# Designing a minibinder for a lipocalin-like protein

The target is a lipocalin-like domain-containing protein from Hyphomicrobiales, possibly a single domain of it.

Target sequence: MATGAHAEGDSRITGLWKLVSYEVEIRSSGEKDPVMGAHPTGYAYFTPEGRVFFNLTGEGRKPAKDAEGKARLLDTTVSYTGKFTTSGDQWTTRIDTAWNPDWIGTDQTRTFKLDGKRLEVLTPWRIMPNWAKQGETRSIVTFERATDG

The site includes hydrophobic strand residues such as F54, L56, V121 and V141, and a loop running through R126, I127, M128 and P129. The binder, 89 residues long, meets it with helix 1, helix 4 and a C-terminal tail.

Starting binder: SVREDLENAALVVRKIYEAHRDIDHPVIGEMRRLLDELEAAVERGDAEAAKRAAERFYEALKAAGDERFLGAIESMEYLLKGRNSKFNI

This is the structural model for those sequences.
């Protein structure tokens, strides 16, 4: 029970991961949209103590002073942390700090595929408001292990 | 409008039900009953009843404790909590 049952992290994914791509896939058509652009930026960090940090930003963000521009900046970032546990090829994070406070107190379960220095993360299929007419989507988020964090 | 928001919410919940209705689990019957309650509330313009039905739909999914409903749970979180980000990892 020591590996998956303790409140500590998971050595398979511990460390720093650099964002490579962020796609949304529409289930009915198989169409994939690189929603953060071709060159998104950001990192995921899994601690040995069982906390994960995400700070991800889409391509093409520019400083803004007006309300509309600030809203677009908020819409093109994901930033949260929480304590996580793993079970097989899934992790579950209880979010306690987030850029969008509506996420705080939720549990977020993700499937991950690890291949050497590559980490692929899949959300479940779900209905997101921006794609509700198209039906279910999932996010496919790919990272590479950072060499010098 | 409030009416359009209620109608859109009911559409989302119906799509969630349709995506999961073939799963062999007793919660499916409860989801159907709550969807019916939600749609009836929307037809009569009863926003409080619609919200209660949607909230119970969400809580029933969480209480089921079955990973096949993780997507449905996240869908309801988007609906009920007003998440406005295009991104969710």
């Amino acid at each position: 029970m020591a590996t998956g049952a303790h409140a500590e992290g998971d050595s398979r994914i511990t460390g720093l991961w650099k964002l490579v791509s962020y796609e949304v896939e529409i289930r009915s058509s198989g169409e994939k949209d690189p929603v953060m652009g071709a060159h998104p930026t950001g990192y995921a960090y899994f601690t040995p103590e069982g906390r994960v940090f995400f700070n991800l930003t889409g391509e093409g963000r520019k400083p803004a002073k007006d309300a509309e521009g600030k809203a677009r900046l908020l819409d093109t970032t994901v930033s949260y942390t929480g304590k996580f546990t793993t079970s097989g090829d899934q992790w579950t994070t209880r979010i306690d700090t987030a850029w969008n406070p509506d996420w705080i107190g939720t549990d977020q379960t993700r499937t991950f595929k690890l291949d050497g220095k590559r980490l692929e993360v899949l959300t479940p299929w779900r209905i997101m408001p921006n794609w509700a007419k198209q039906g279910e989507t999932r996010s496919i988020v790919t990272f590479e292990r950072a060499t010098d964090g | 409008s409030v009416r359009e928001d209620l109608e859109n919410a009911a559409l989302v919940v119906r799509k969630i039900y349709e995506a999961h209705r073939d799963i062999d689990h007793p919660v499916i019957g409860e989801m159907r009953r709550l969807l019916d309650e939600l749609e009836a509330a929307v037809e009569r313009g009863d926003a409080e009843a619609a919200k209660r039905a949607a909230e119970r739909f969400y809580e029933a999914l969480k209480a089921a404790g079955d990973e096949r409903f993780l997507g449905a749970i996240e869908s309801m979180e988007y609906l009920l909590k007003g998440r406005n980000s295009k991104f969710n990892i």

Every statement about binding is inferred from predicted structures, with nothing measured. Each candidate mutates the template, the best design so far, and is compared with it. Mutated positions always belong to the binder.

## G to E at position 71, Y to H at position 78

How does helix 4 take a new acid and a smaller ring?

Result: The candidate ranks far lower. G71 only grazes the target, whereas E71 sits near target E136, a like charge. H78 keeps tyrosine's contact with target M128 but not P129, and binder E74 loses its salt bridge to target R110. Repulsion and lost packing may both contribute.

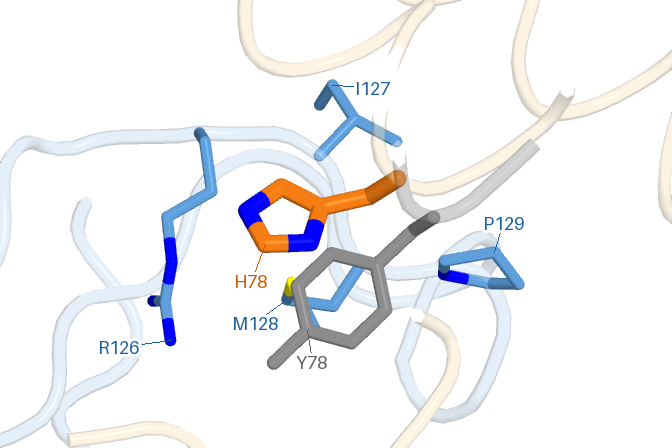
Y to H at position 78 near target R126 to P129, with the old side chain gray, the new orange and target residues blue. These views use one predicted model apiece and draw its polar contacts as dashes; the description keeps to bonds found in a majority of the models.

## Y to N at position 78, I to F at position 89

What happens when helix 4 loses a ring and the tail gains one?

Result: This pair scores above the template and replaces it. N78 trades packing on target M128 and P129 for a hydrogen bond to the target's I127 backbone. F89 keeps isoleucine's contacts with target F54, L56, V121 and V141, and exchanges F143 for Y22. An aromatic ring plausibly suits this hydrophobic pocket, though either mutation could explain the gain.

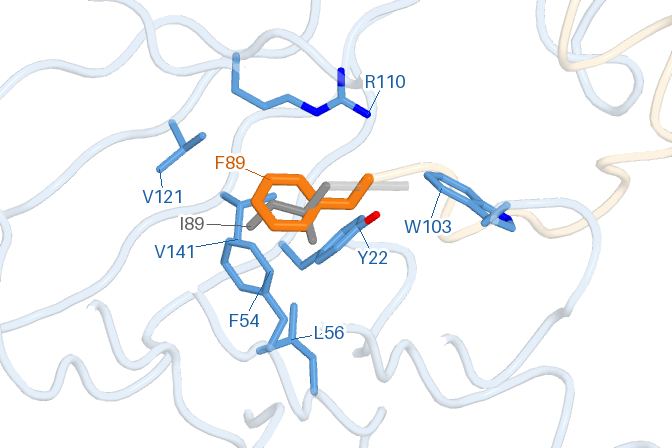
I to F at position 89 among target Y22, F54, L56, V121 and V141.

## S to T at position 75, N to S at position 88, F to N at position 89

What follows from an extra methyl on helix 4 and a smaller, polar tail end?

Result: A much weaker binder is expected, and the pose shifts. T75 still hydrogen-bonds to target I127, but positions 88 and 89 lose all steady contact. A polar amide is probably a poor filler for the pocket.

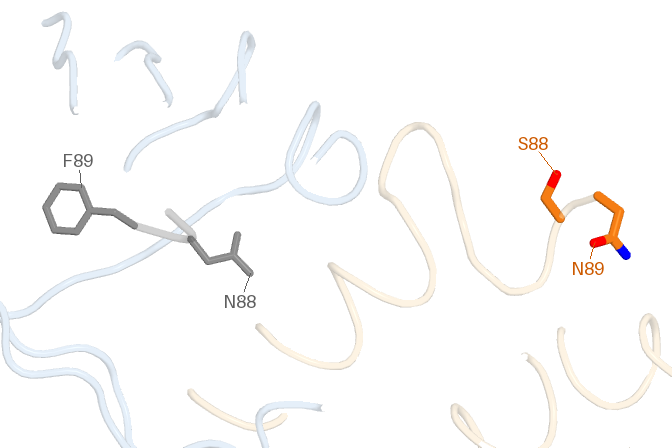
F to N at position 89 and N to S at position 88, with the old binder laid onto the new pose and no target residue close enough to draw.

## S to I at position 75, E to N at position 77

How does helix 4 respond to a branched hydrocarbon and a short amide?

Result: It scores far below the template, with no reliable pose. In the template, S75 hydrogen-bonds to the target's I127 backbone and E77 to target Q108. Isoleucine's side chain cannot hydrogen-bond, and asparagine may fall short.

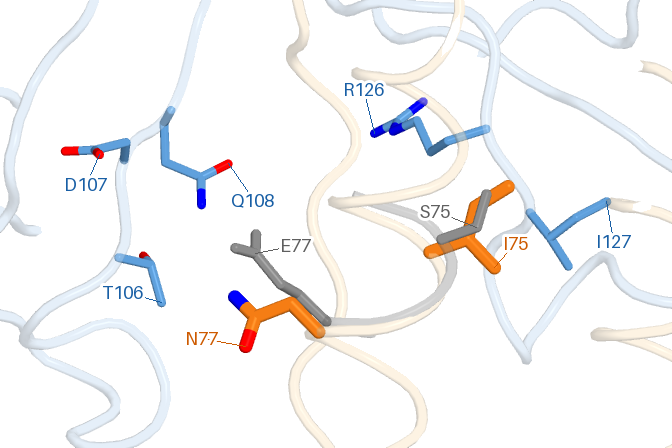
S to I at position 75 and E to N at position 77, laid onto the earlier pose near target T106, Q108 and I127.

## N to R at position 84, F to N at position 87

What does a more polar tail do?

Result: The mutations are expected to hurt. R84 engages target P129 and N130, which N84 only brushes. F87 lies against target V35, M36, T76, T77 and V78, while N87 packs only on M36. Its new hydrogen bond to the target's D75 backbone apparently cannot make up for the ring.

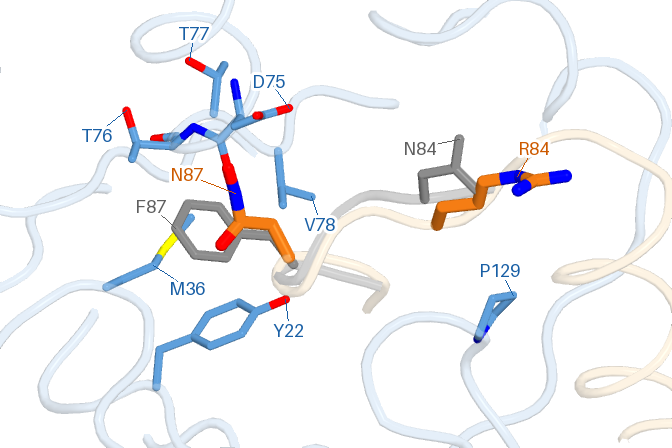
F to N at position 87 and N to R at position 84 near target M36, D75 and P129.

## S to W at position 85, N to L at position 88

And a more hydrophobic tail?

Result: This candidate ranks lower. Unlike the lightly touching serine, W85 rests on target L74, D75, W99 and N100. L88 keeps asparagine's packing on target W103 and M128, but its backbone bonds to Y22 in place of R126. Binder K86 leaves target W131, so the added bulk may displace the tail.

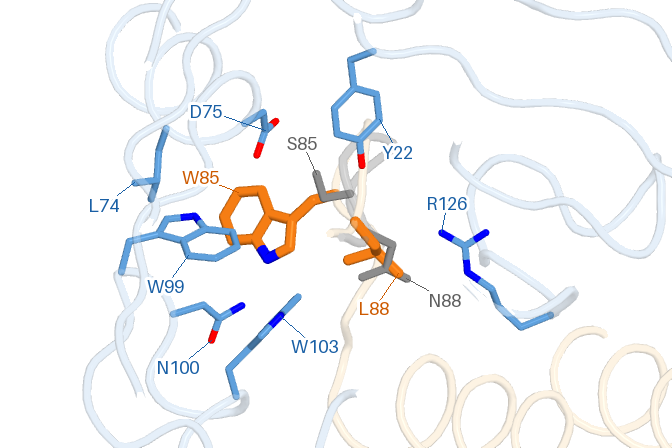
N to L at position 88 and S to W at position 85 near target Y22, W99 and W103.

## I to T at position 16, A to P at position 19, G to D at position 65

What comes of two mutations in helix 1 and one in a loop?

Result: The candidate is expected to be a stronger binder and becomes the template. P19 packs against target E136, which alanine hardly reaches. Position 16 still only skims target I127, and 65 makes no steady contact. Binder L11 and V12 gain contacts with target A132, K133 and P129, suggesting that helix 1 settles closer, though no single mutation can be credited.

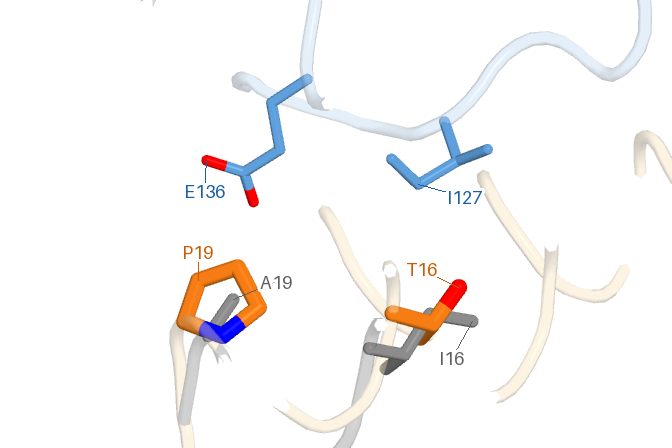
A to P at position 19 and I to T at position 16 near target I127 and E136.

## L to R at position 70, K to R at position 86

How do arginines fare in helix 4 and the tail?

Result: The ranking is about level, so the template stays. R70 keeps leucine's packing on target T109, adds a hydrogen bond to it and reaches P124. R86 retains target V35 but loses W131. Gains and losses may cancel.

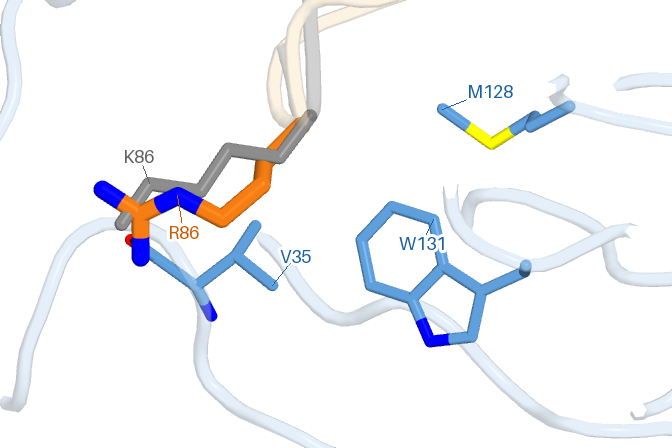
K to R at position 86 near target V35 and W131.

## L to I at position 11, F to E at position 87

What about an isomer in helix 1 and an acid in the tail?

Result: The pair scores below the template. I11 keeps target A132 but lets go of K133. E87 touches target Y22, V35 and M36, without the ring's reach to G58 and D75 through V78. A carboxylate likely suits this largely nonpolar patch poorly.

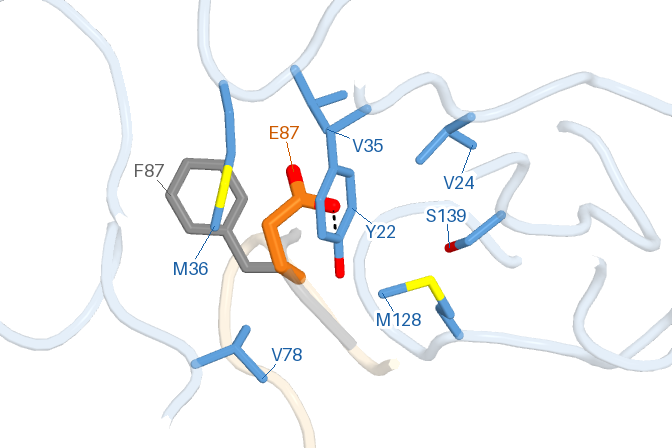
F to E at position 87 near target Y22, V35, M36 and V78.

## V to Y at position 12, R to H at position 83, F to K at position 87

How do rings in helix 1 and the tail combine with a lysine?

Result: Together they are expected to hurt greatly. Y12 keeps valine's contacts and adds a hydrogen bond to target I127, but H83 loses arginine's packing on target W103. K87 bonds to the target's V35 backbone while giving up D75 through V78, again suggesting that the ring matters.

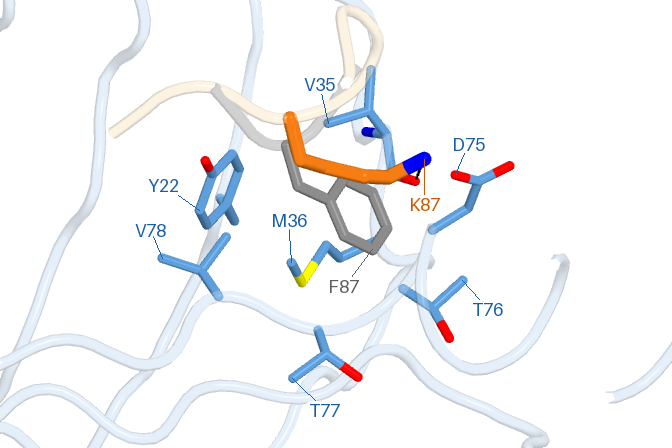
F to K at position 87 near target V35, M36 and D75 to V78.

## K to E at position 86, N to L at position 88

What does a charge reversal in the tail do alongside leucine?

Result: This candidate ranks higher and is the new template. E86 keeps lysine's packing on target V35 and W131 and adds a hydrogen bond to W131, whose ring NH can suit a carboxylate. L88 drops target W103 but preserves M128 and the backbone bonds to Y22, R126 and S139. Leucine also appears in the lower-ranked W85 candidate, so its own effect is unresolved.

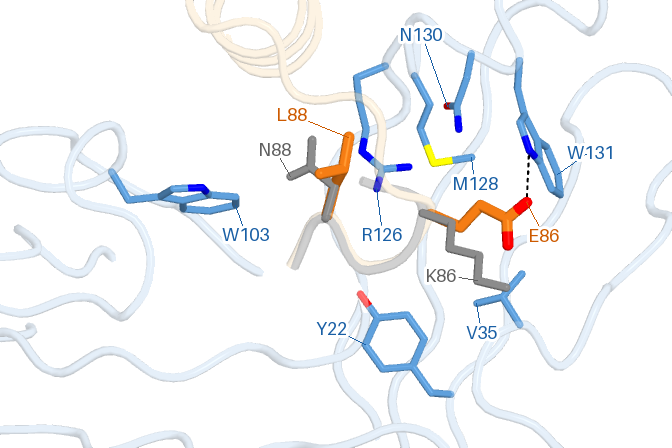
N to L at position 88 and K to E at position 86 near target R126, M128 and W131.

## L to F at position 88, F to L at position 89

What if the last two residues trade places?

Result: The swap is expected to give a weaker binder. F88 packs on target W103 instead of M128 and loses the backbone bonds to R126 and S139. L89 remains in the pocket, reaching target F143 but missing L56 and R110. The tail seems to fit less well in this order.

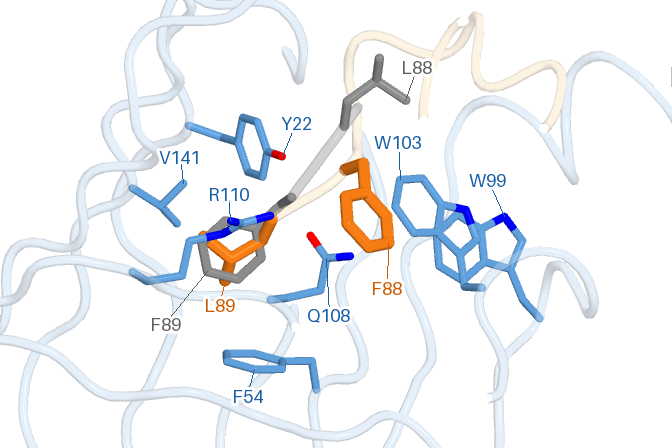
F to L at position 89 and L to F at position 88 near target F54, W103 and R110.

## G to A at position 71, S to I at position 75, R to N at position 83

How do extra bulk on helix 4 and a shorter tail residue combine?

Result: The candidate ranks far lower, and its placement is uncertain. Template G71 lies beside target P124 to R126, S75 bonds to target I127, and R83 engages target D102 and W103. Both I75 candidates lack a dependable pose, which casts suspicion on isoleucine without isolating it.

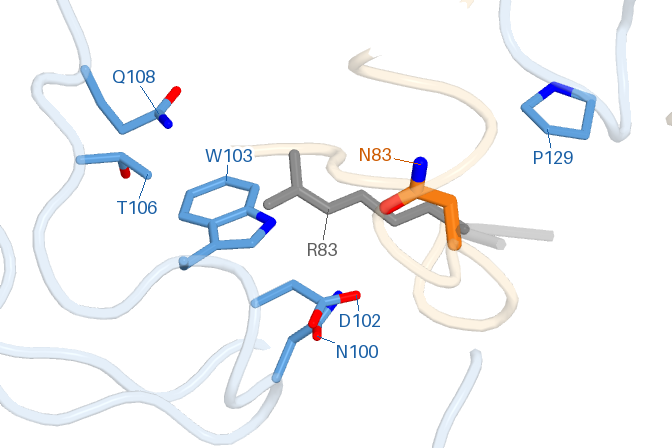
R to N at position 83 near target D102 and W103.

## E to D at position 74, E to Q at position 77

What do conservative mutations of helix 4's glutamates bring?

Result: They score below the template. D74 preserves the salt bridges to target R110 and R126, and Q77 trades packing on target T106 for hydrogen bonds to D107 and Q108. These contacts do not explain the drop, though binder K81, R83 and N84 lose interactions nearby.

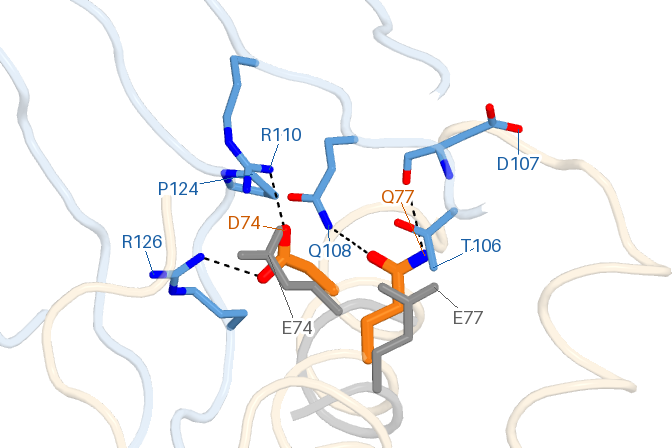
E to D at position 74 and E to Q at position 77 near target Q108, R110 and R126.

## N to F at position 8, F to L at position 89

What if helix 1 gains a ring and the tail loses one?

Result: The combination is expected to hurt. F8 packs on target P129 and A132 but cannot make asparagine's hydrogen bond to the P129 backbone. L89 loses packing on target L56, R110 and V121, consistent with a less completely filled pocket.

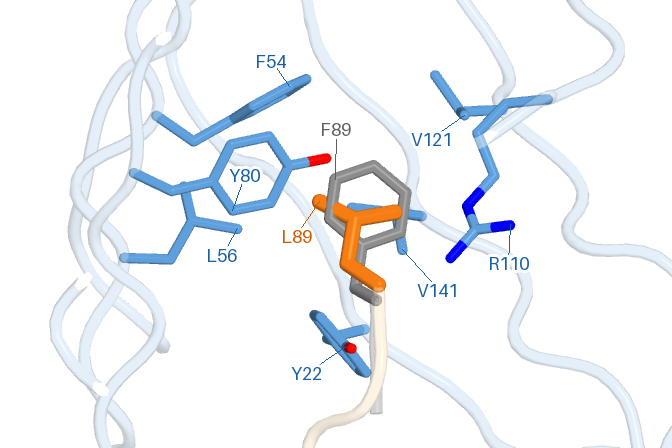
F to L at position 89 near target F54, L56, R110 and V121.

## E to K at position 86, L to N at position 88, F to I at position 89

How does the starting tail end perform on this template?

Result: It ranks lower. K86 bonds to target V35 rather than W131, N88 loses target M128 and the backbone bonds to R126 and S139, and I89 gains target F143 but loses R110. This supports the template's three residues as a set.

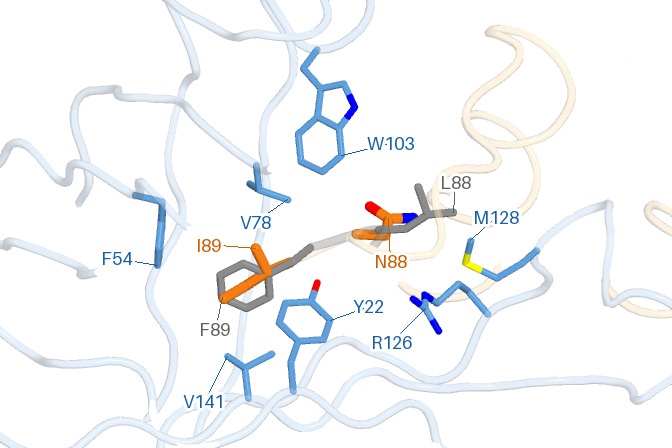
F to I at position 89 and L to N at position 88 near target F54, R126 and M128.

## The final design

The best design carries T16, P19, D65, N78, E86, L88 and F89. It ranks far higher than the start, with a confidently predicted interface.

Final binder: SVREDLENAALVVRKTYEPHRDIDHPVIGEMRRLLDELEAAVERGDAEAAKRAAERFYEALKAADDERFLGAIESMENLLKGRNSEFLF

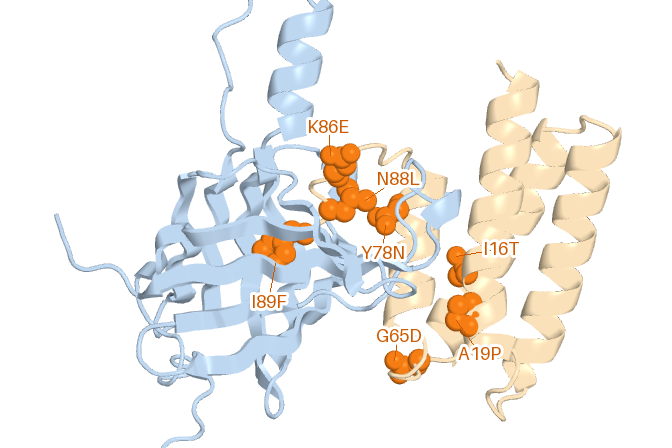
The final complex, with the target pale blue, the binder pale orange and side chains that differ from the start as orange spheres.

## What this target wants

In the binder's tail, the predictions favor phenylalanine at 89 in the target's F54, L56 and V121 pocket, and another at 87 against target V35 and M36. They favor E86 bonding to target W131, together with L88, whose backbone bonds to target Y22, R126 and S139.

On helix 4, they favor small polar S75 and N78 bonding to the target's I127 backbone, and E74 pairing with target R110 and R126. Helix 1 adds N8's hydrogen bond to target P129 and nonpolar packing from L11, V12 and P19.

They disfavor polar or charged residues at 87, smaller residues at 89, isoleucine at 75 and an acid at 71 near target E136. Each of these is tested only alongside other mutations, so the recurring patterns deserve the most weight.